# Mutating a minibinder against a sigma-70 region 4 domain protein

The target was an RNA polymerase sigma-70 region 4 domain-containing protein from Oscillospiraceae, and the sequence used may represent only one domain of it. All structures and binding outcomes described here were computed, and none was measured in an experiment.

Target sequence: MATPENQAKIDWLNRYRKLDKEVDRKCDELSRWRSRATKITPALTGMPGGGVAGDRVQDAVEKIVALEGEINAEIDRLLQVRGEIEKAIEAVPDDTLRTLLELRYIDGLTWEKIAVKLNYSYMHICRLHGKAIQVIECYTKPVL

Starting minibinder, 63 residues: MLTEEDRRFIERVASTIEIARRKGYTSRQIGRMLFEEIASAKNPEVKIEAFKILKKALREMRQ

Folding the sequences together gives this model.
Amino acid sequence: MATPENQAKIDWLNRYRKLDKEVDRKCDELSRWRSRATKITPALTGMPGGGVAGDRVQDAVEKIVALEGEINAEIDRLLQVRGEIEKAIEAVPDDTLRTLLELRYIDGLTWEKIAVKLNYSYMHICRLHGKAIQVIECYTKPVL
Amino acid sequence: MLTEEDRRFIERVASTIEIARRKGYTSRQIGRMLFEEIASAKNPEVKIEAFKILKKALREMRQ
């Protein structure tokens, strides 16, 4: 079981993977809204006067615009977070520990895939991960 | 709505990724090459589409 200090480091490192997954979810949602708007838009083009169909088009456009803004802000944040984490990993002197951290926290691989890729047992990966977390220096205070 | 310039930018991102893959660049190297350029795009639609192309390519390379 990780110490509170080590868990805080893990949470800090997980920010990139977590945000990356959130961007994916929002991009999928955006694609669904764009598909809906495409179906509404052709029908509305043939129907002067607006009404309920016009309201649905406006609602879809507003949702698309909101999602685009959110995704754009999150992409900017993702770049910033990636840079912070890469800088912290770069400062770890051991090549193997750096590679492990990059595969996990930047590339987002599962522990199983990392073990296969590095040709290590799961137990050895766990030991290396614990060592990597011990030595990495990063900002660990959560924002309350 | 995407302009012709926007479409060319997106096509350049896709082309750059493919060239880098053929030259043996790693997914991390490709990410570093393109992430900042994509993030600097002013049109939100362009940034999102280019970013989706980059992420798809990086995922495929990790398989």
């Amino acid at each position: 079981m990780a110490t509170p200090e080590n868990q805080a480091k893990i949470d800090w490192l997980n920010r990139y993977r977590k945000l990356d997954k959130e961007v994916d979810r929002k991009c999928d949602e955006l694609s669904r809204w764009r598909s809906r708007a495409t179906k509404i838009t052709p029908a509305l083009t043939g129907m002067p006067g607006g009404g309920v169909a016009g309201d649905r088009v406006q609602d879809a456009v507003e949702k698309i615009v909101a999602l685009e803004g959110e995704i754009n802000a999150e992409i900017d944040r993702l770049l910033q977070v990636r840079g912070e984490i890469e800088k912290a990993i770069e400062a770890v002197p051991d090549d193997t520990l750096r590679t492990l951290l990059e595969l996990r926290y930047i590339d987002g691989l599962t522990w199983e895939k990392i073990a296969v890729k590095l040709n290590y047992s799961y137990m050895h990966i766990c030991r290396l991960h614990g060592k990597a977390i011990q030595v990495i220096e990063c900002y660990t205070k959560p924002v309350l | 709505m995407l302009t012709e310039e926007d479409r060319r930018f997106i096509e350049r991102v896709a082309s750059t990724i493919e060239i880098a893959r053929r030259k043996g660049y790693t997914s991390r190297q490709i990410g570093r090459m393109l992430f900042e350029e994509i993030a600097s795009a002013k049109n939100p639609e362009v940034k999102i589409e280019a970013f989706k192309i980059l992420k798809k390519a990086l995922r495929e390379m990790r398989q």

The site on the target was almost entirely helical. Its nonpolar residues included Val23, Cys27, Leu30, Ile71, Ile75, Leu78 and Leu79, along with Ile106 and the loop residue Leu109. Its polar residues were largely acidic (Asp20, Asp24, Glu68, Asp76, Glu86, Glu102 and Asp107), with Ser31, Arg34, Asn72 and Arg82 also present.

The binder engaged this surface through helices 2 and 3. In each round, a script mutated the incumbent, meaning the best design so far, and the variant was compared with it. All mutations were in the binder.

## Round 1: Ile19Glu

Ile19Glu left predicted affinity essentially unchanged. Position 19 lay in helix 1, where neither isoleucine nor glutamate made a persistent contact with the target. The added charge was presumably too far from the interface to matter, and the starting design remained the incumbent.

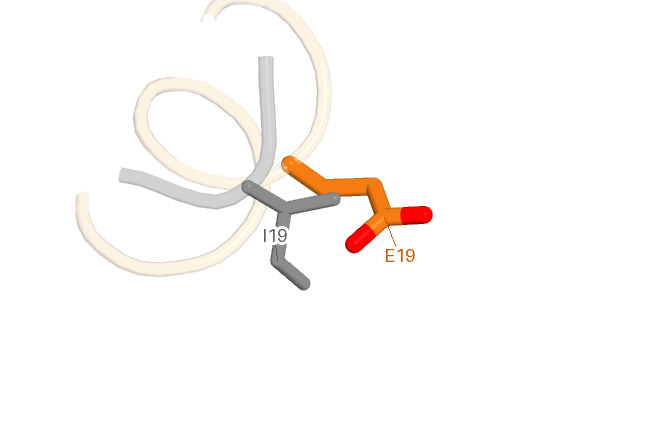
Ile19Glu is shown with the old side chain in gray and the new one in orange; target residues, blue in the close-ups, are too distant to appear here. Dashes in these pictures mark polar contacts in a single prediction; the text counts only contacts that most of the models share.

## Round 2: Glu45Ala

The predicted effect of Glu45Ala was neutral. In helix 3, Glu45 had sat near the target's Glu68, a pairing of like charges. Alanine removed that pairing and only grazed the target's Arg34 and Glu68. Any repulsion was probably mild, and the mutation was not kept.

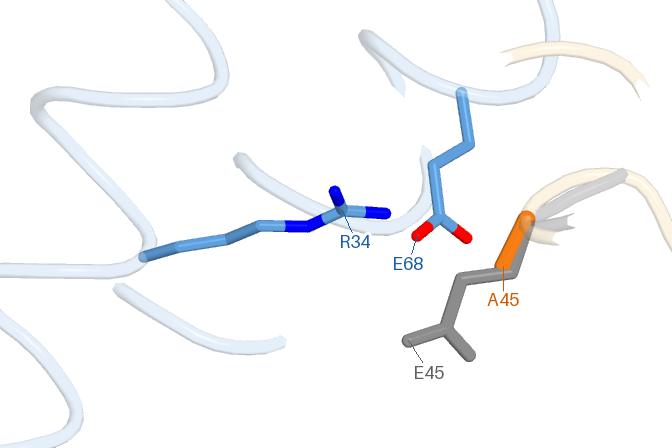
Glu45Ala is shown with target residues Arg34 and Glu68.

## Round 3: Ala39Tyr + Arg62Val

With Ala39Tyr + Arg62Val, predicted affinity fell. In helix 2, tyrosine rested against the target's Asp76 and Leu79, which alanine had scarcely reached. In helix 3, valine preserved contact with the target's Asp107 and Leu109 but lost arginine's salt bridge and its hydrogen bond to the Asp107 backbone.

The binder's Phe35 and Glu36 also lost contact with the target's Leu78 and Leu79, respectively. Crowding by the tyrosine ring or the missing polar bonds could have been responsible. The two mutations could not be separated, and both were discarded.

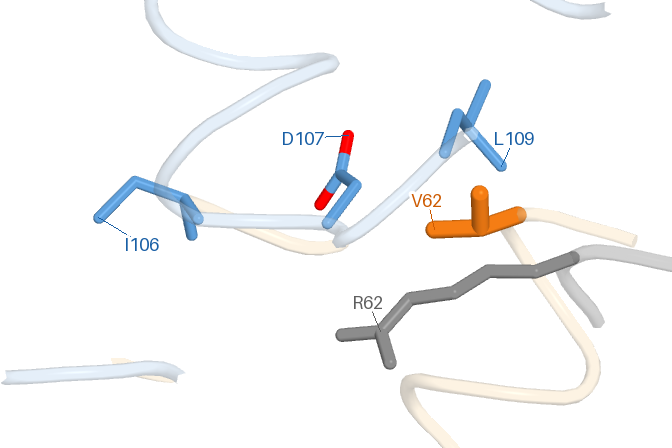
Arg62Val is shown with target residues Ile106, Asp107 and Leu109.

## Round 4: Arg28His + Arg32His

Arg28His + Arg32His made no appreciable difference to predicted affinity. Both positions lay in helix 2. His28 still leaned on the target's Glu102 but lacked arginine's salt bridges to Glu102 and Asp107, while His32 replaced a salt bridge to the target's Glu86 with a hydrogen bond. Polar contact seemed sufficient here without a full positive charge, but the incumbent was retained.

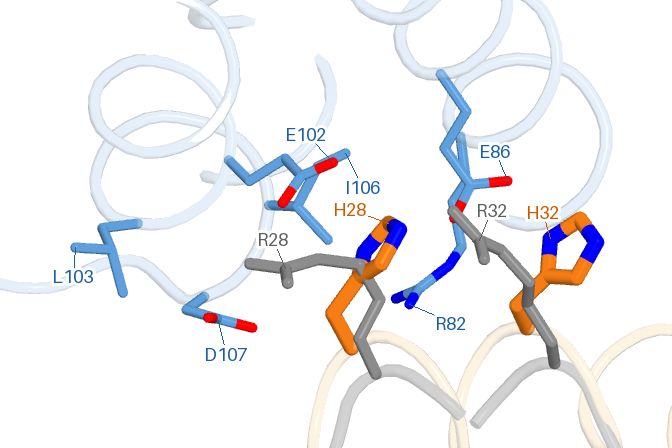
Arg28His + Arg32His is shown with target residues including Arg82, Glu86, Glu102 and Asp107.

## Round 5: Lys47Leu

Lys47Leu had a strongly negative predicted effect. From helix 3, Lys47 had lain against the target's Asn72 and Ile75, hydrogen-bonded to Asn72 and formed a salt bridge with Asp76. Leucine kept only the Ile75 contact. In addition, the binder's Arg28 lost its salt bridge to Asp107, and its Arg62 approached the target's like-charged Arg17.

Lysine combines a greasy stem with a charged tip, and leucine apparently could replace only the stem. The variant was rejected.

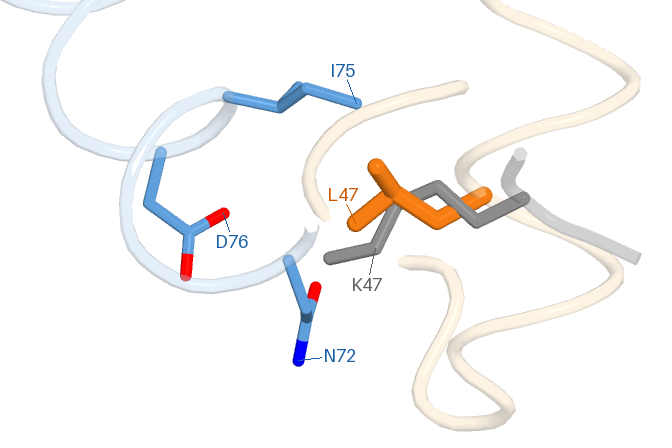
Lys47Leu is shown with target residues Asn72, Ile75 and Asp76.

## Round 6: Lys55Leu

Predicted affinity fell with Lys55Leu. This helix 3 lysine had formed salt bridges with the target's Asp20 and Asp24 and a hydrogen bond to the Asp20 backbone, whereas leucine merely brushed Asp20 and Val23.

New bonds appeared elsewhere, from the binder's Ser27, Arg28 and Arg62 to the target's Asp107, Arg82 and Asp20, respectively. They evidently did not make up for removing a cation from between the aspartates, and Lys55 stayed.

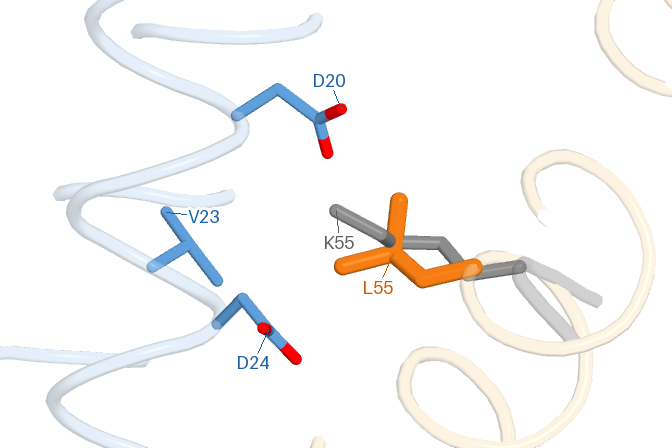
Lys55Leu is shown with target residues Asp20, Val23 and Asp24.

## Round 7: Lys47Thr

For Lys47Thr, the predicted effect was negative. Like leucine, threonine touched the target's Ile75 but lost the interactions with Asn72 and Asp76. Its hydroxyl, uncharged and on a short side chain, was probably unable to stand in for lysine's amine. The contacts did not explain why the penalty was smaller than with leucine. The incumbent was unchanged.

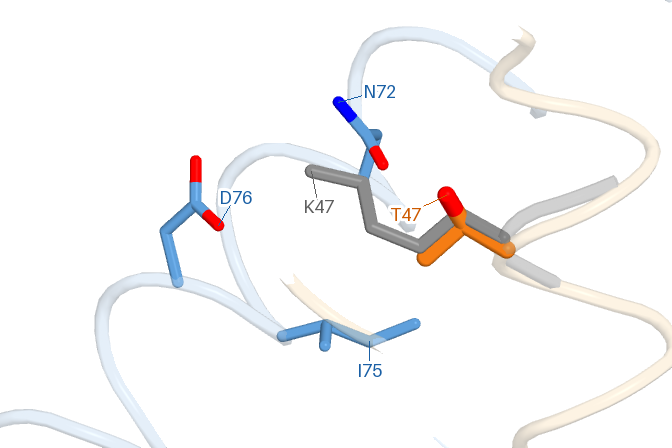
Lys47Thr is shown with target residues Asn72, Ile75 and Asp76.

## Round 8: Arg28Gln + Lys47Ser

Arg28Gln + Lys47Ser caused a large fall in predicted affinity. The variant could not be placed reliably on the target, so its contacts were unknown. It lacked the charges that had paired Arg28 with the target's Glu102 and Asp107, and Lys47 with Asp76. Earlier rounds made position 47 the likelier cause, although neither mutation was tested alone. Neither was carried forward.

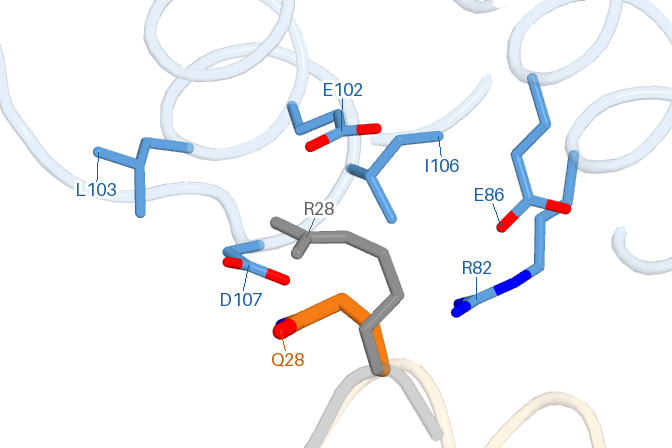
Arg28Gln is shown with the variant overlaid on the earlier design's pose, near target residues including Arg82, Glu102 and Asp107.

## Round 9: Ser27Met

Predicted affinity held steady with Ser27Met. The longer helix 2 side chain settled against the target's Asp107, which serine had only skimmed. The binder's Arg28 gained a backbone hydrogen bond with the target's Arg82 and Lys55 moved against Asp20, but Arg62 no longer nestled against Asp107. These changes may have offset one another, and serine was retained.

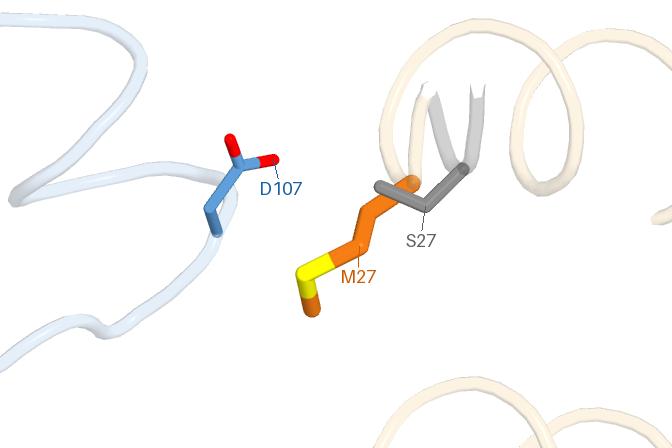
Ser27Met is shown with target residue Asp107.

## Round 10: Lys52Pro

Lys52Pro sent predicted affinity sharply down. Lys52 had contacted the target's Cys27 and hydrogen-bonded to Ser31, while proline made only a glancing contact with Cys27. The binder's Phe35 also drew away from Leu78, and Lys47 lay less closely against Asn72.

Proline lacks the backbone amide hydrogen that a helix needs, so distortion of helix 3 may have added to the loss of the side chain. The mutation was dropped.

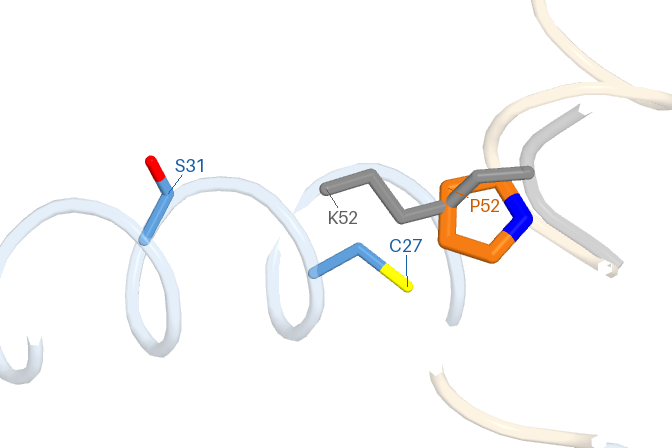
Lys52Pro is shown with target residues Cys27 and Ser31.

## Round 11: Glu36Arg

The charge reversal Glu36Arg was neutral in its predicted effect. Glu36, in helix 2, had rested on the target's Leu79, but arginine found no lasting partner, and the neighboring Phe35 lost its contact with the target's Leu78. Neither contact appeared essential, and the incumbent stood.

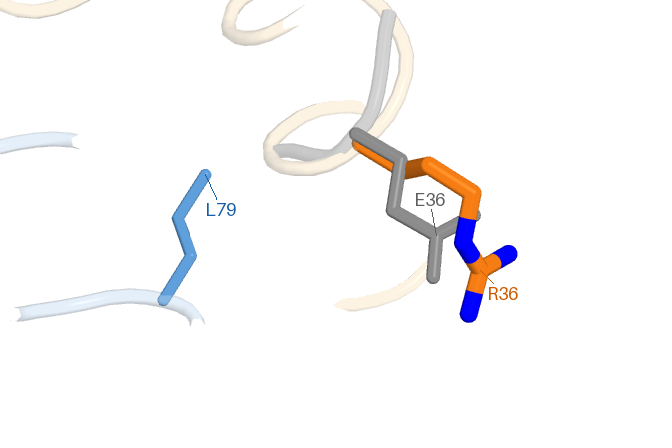
Glu36Arg is shown with target residue Leu79.

## Round 12: Arg32Leu

Arg32Leu lowered predicted affinity. The salt bridge to the target's Glu86 disappeared, leaving leucine in marginal contact with Arg82. The binder also lost the Arg28 salt bridge to Asp107 and the Phe35 contact with Leu78.

Histidine had preserved a hydrogen bond to Glu86 in the neutral variant of round 4. Together, the results suggested that position 32 needed a polar partner for Glu86, though not necessarily a charged one. Arg32 was kept.

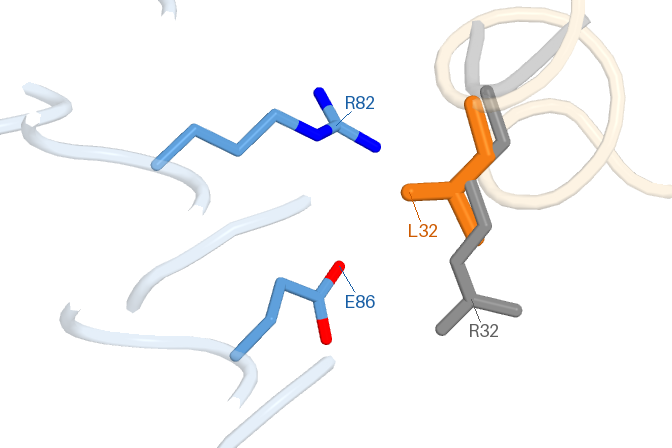
Arg32Leu is shown with target residues Arg82 and Glu86.

## Round 13: Pro44Gln + Lys47Tyr

The predicted effect of Pro44Gln + Lys47Tyr was strongly negative, and no dependable binding geometry emerged. In the incumbent, Pro44 sat against the target's Asn72 and hydrogen-bonded to it through the backbone, while Lys47 engaged Asn72, Ile75 and Asp76. The pair thus altered both helix 3 partners of Asn72 at once. This round could not apportion the loss, and the variant was set aside.

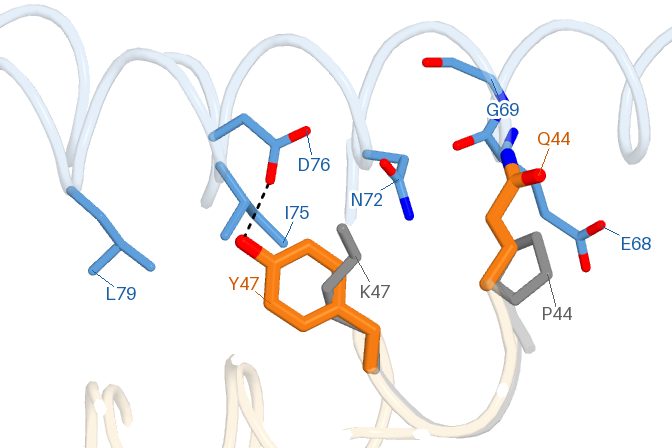
Pro44Gln + Lys47Tyr is shown with target residues including Asn72, Ile75 and Asp76.

## Round 14: Lys47Gln

With Lys47Gln, predicted affinity fell steeply, and the binder's position on the target was again uncertain. Glutamine is fairly long and can donate hydrogen bonds, but it cannot form lysine's salt bridge with the target's Asp76. Polarity alone therefore seemed inadequate at this position, and lysine remained.

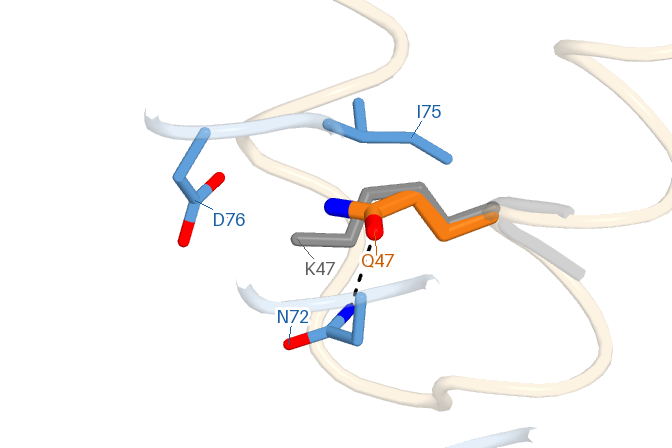
Lys47Gln is shown with target residues Asn72, Ile75 and Asp76.

## Round 15: Phe35Gln + Lys47His

Phe35Gln + Lys47His had a large negative predicted effect. Phe35, in helix 2, had covered the target's Leu78, Leu79 and Arg82, of which glutamine retained only Leu79. His47 stayed in contact with the target's Asn72 and hydrogen-bonded to it, but lost Ile75 and Asp76.

The binder also shifted. Its Arg28 left the target's Glu102 and Asp107 for Glu90, Arg32 lost its salt bridge to Glu86, and Phe51 picked up Leu79. Reduced nonpolar contact and the missing lysine charge could both have contributed, and neither mutation was adopted.

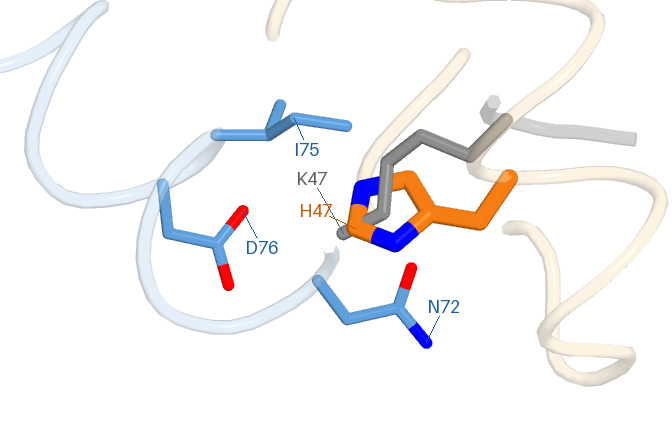
Lys47His is shown with target residues Asn72, Ile75 and Asp76.

## Round 16: Lys47Tyr

On its own, Lys47Tyr produced a large drop in predicted affinity, with no trustworthy placement of the binder. A rigid, uncharged ring was probably a poor substitute for a flexible side chain that crossed the target's Ile75 to reach Asp76. The tyrosine was therefore sufficient to account for round 13, leaving the effect of Pro44Gln unknown. The starting design was still the incumbent.

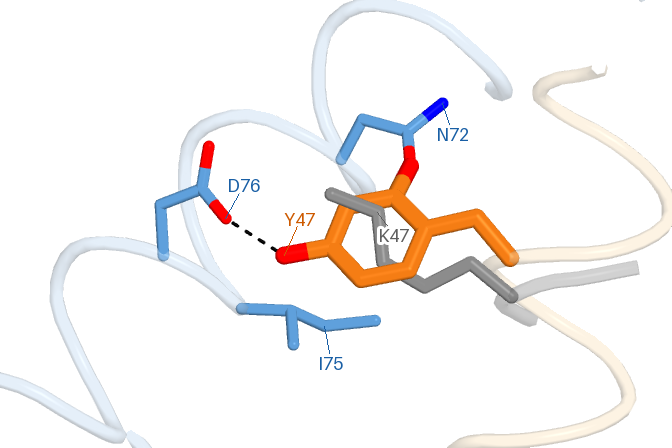
Lys47Tyr is shown with target residues Asn72, Ile75 and Asp76.

## Round 17: Phe35Leu

Predicted affinity rose with Phe35Leu. Leucine maintained the contacts with the target's Leu78 and Leu79 and gave up the one with Arg82. Nearby, the binder's Ser27 gained a hydrogen bond to Asp107, and Arg28 gained a backbone hydrogen bond with Arg82. In helix 3, Glu45 moved away from the target's Glu68, Lys52 lost contact with Cys27, and Lys55 lost its hydrogen bond to the Asp20 backbone.

The smaller side chain may have let helix 2 seat better while still covering the target's leucines. The new hydrogen bonds were not a full explanation, since they had also appeared with Lys55Leu. This variant became the incumbent.

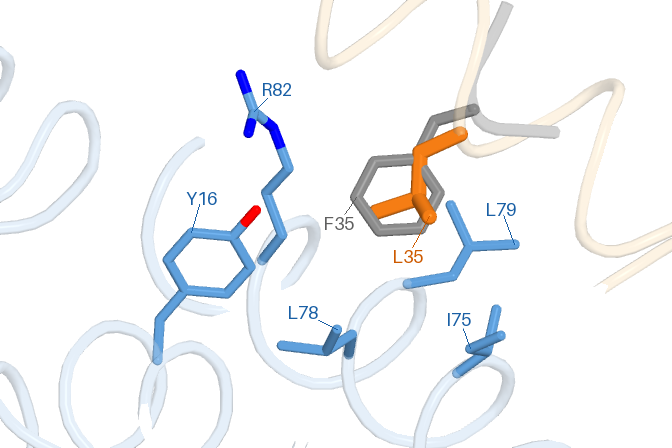
Phe35Leu is shown with target residues including Leu78, Leu79 and Arg82.

## Round 18: Ala39Val + Arg62Leu

Added to the Leu35 incumbent, Ala39Val + Arg62Leu had a positive predicted effect. Valine fitted against the target's Ile75, Asp76 and Leu79, where alanine had made little contact. Leu62 lost arginine's hydrogen bond to the Asp107 backbone but stayed against the target's Asp107 and Leu109. The binder's Glu45 returned to the vicinity of Glu68, and Pro44 kept only its backbone hydrogen bond with Asn72.

Valine plausibly filled a small gap, and leucine suited the nonpolar Leu109. Neither could be credited individually. Round 3 had changed the same positions, but with different side chains and with Phe35 present, so it did not resolve the question. Both mutations were kept.

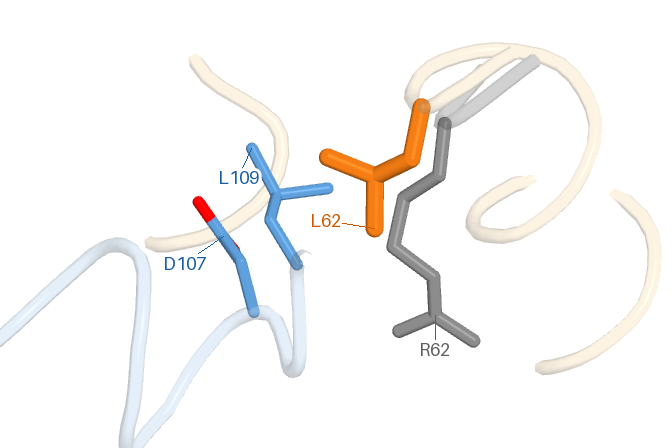
Arg62Leu is shown with target residues Asp107 and Leu109.

## The final design

The best design overall carried Phe35Leu + Ala39Val + Arg62Leu. Its predicted affinity was far higher than that of the starting design, and its interface was modelled with confidence.

Final sequence: MLTEEDRRFIERVASTIEIARRKGYTSRQIGRMLLEEIVSAKNPEVKIEAFKILKKALREMLQ

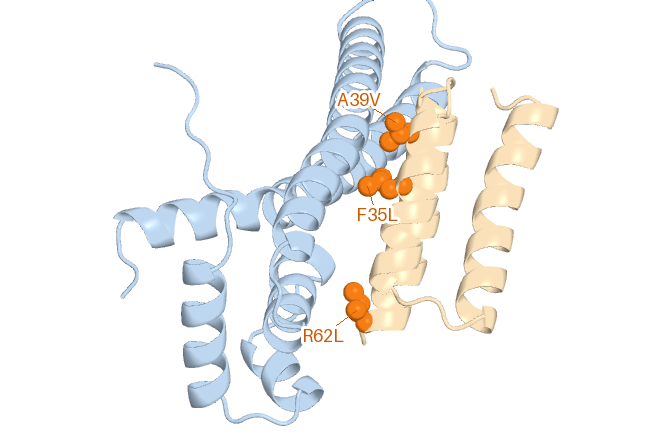
The final complex is shown with the target in pale blue, the binder in pale orange and the side chains that differ from the start as orange spheres.

## What the predictions favor for this target

The predictions favored a nonpolar center bordered by partners for the target's acidic residues. The clearest preference was for the binder's Lys47, which engaged the target's Asn72, Ile75 and Asp76. Every variant that replaced it fared worse, although arginine was not tried. Lys55, facing Asp20 and Asp24, was preferred to leucine, and position 32 appeared to need a salt bridge or hydrogen bond to Glu86. Arg28, against Glu102, could become histidine when Arg32 did too.

In the center, leucine was favored over phenylalanine at binder position 35, against the target's Leu78 and Leu79. Val39 and Leu62 were favored as a pair, covering the Ile75 and Leu109 patches, respectively. The binder's Ile48 and Phe51 supplied further nonpolar contact, and Glu49 paired with the target's Arg34, but these positions were never varied. The single mutations at binder positions 19, 27, 36 and 45 made little difference.

The predictions argued against uncharged residues at position 47, leucine at 32 or 55, proline at 52 within helix 3, and the combination of Tyr39 with Val62. They favored modestly sized aliphatic side chains on the target's nonpolar patches, with the lysines that reach Asp20, Asp24 and Asp76 left in place.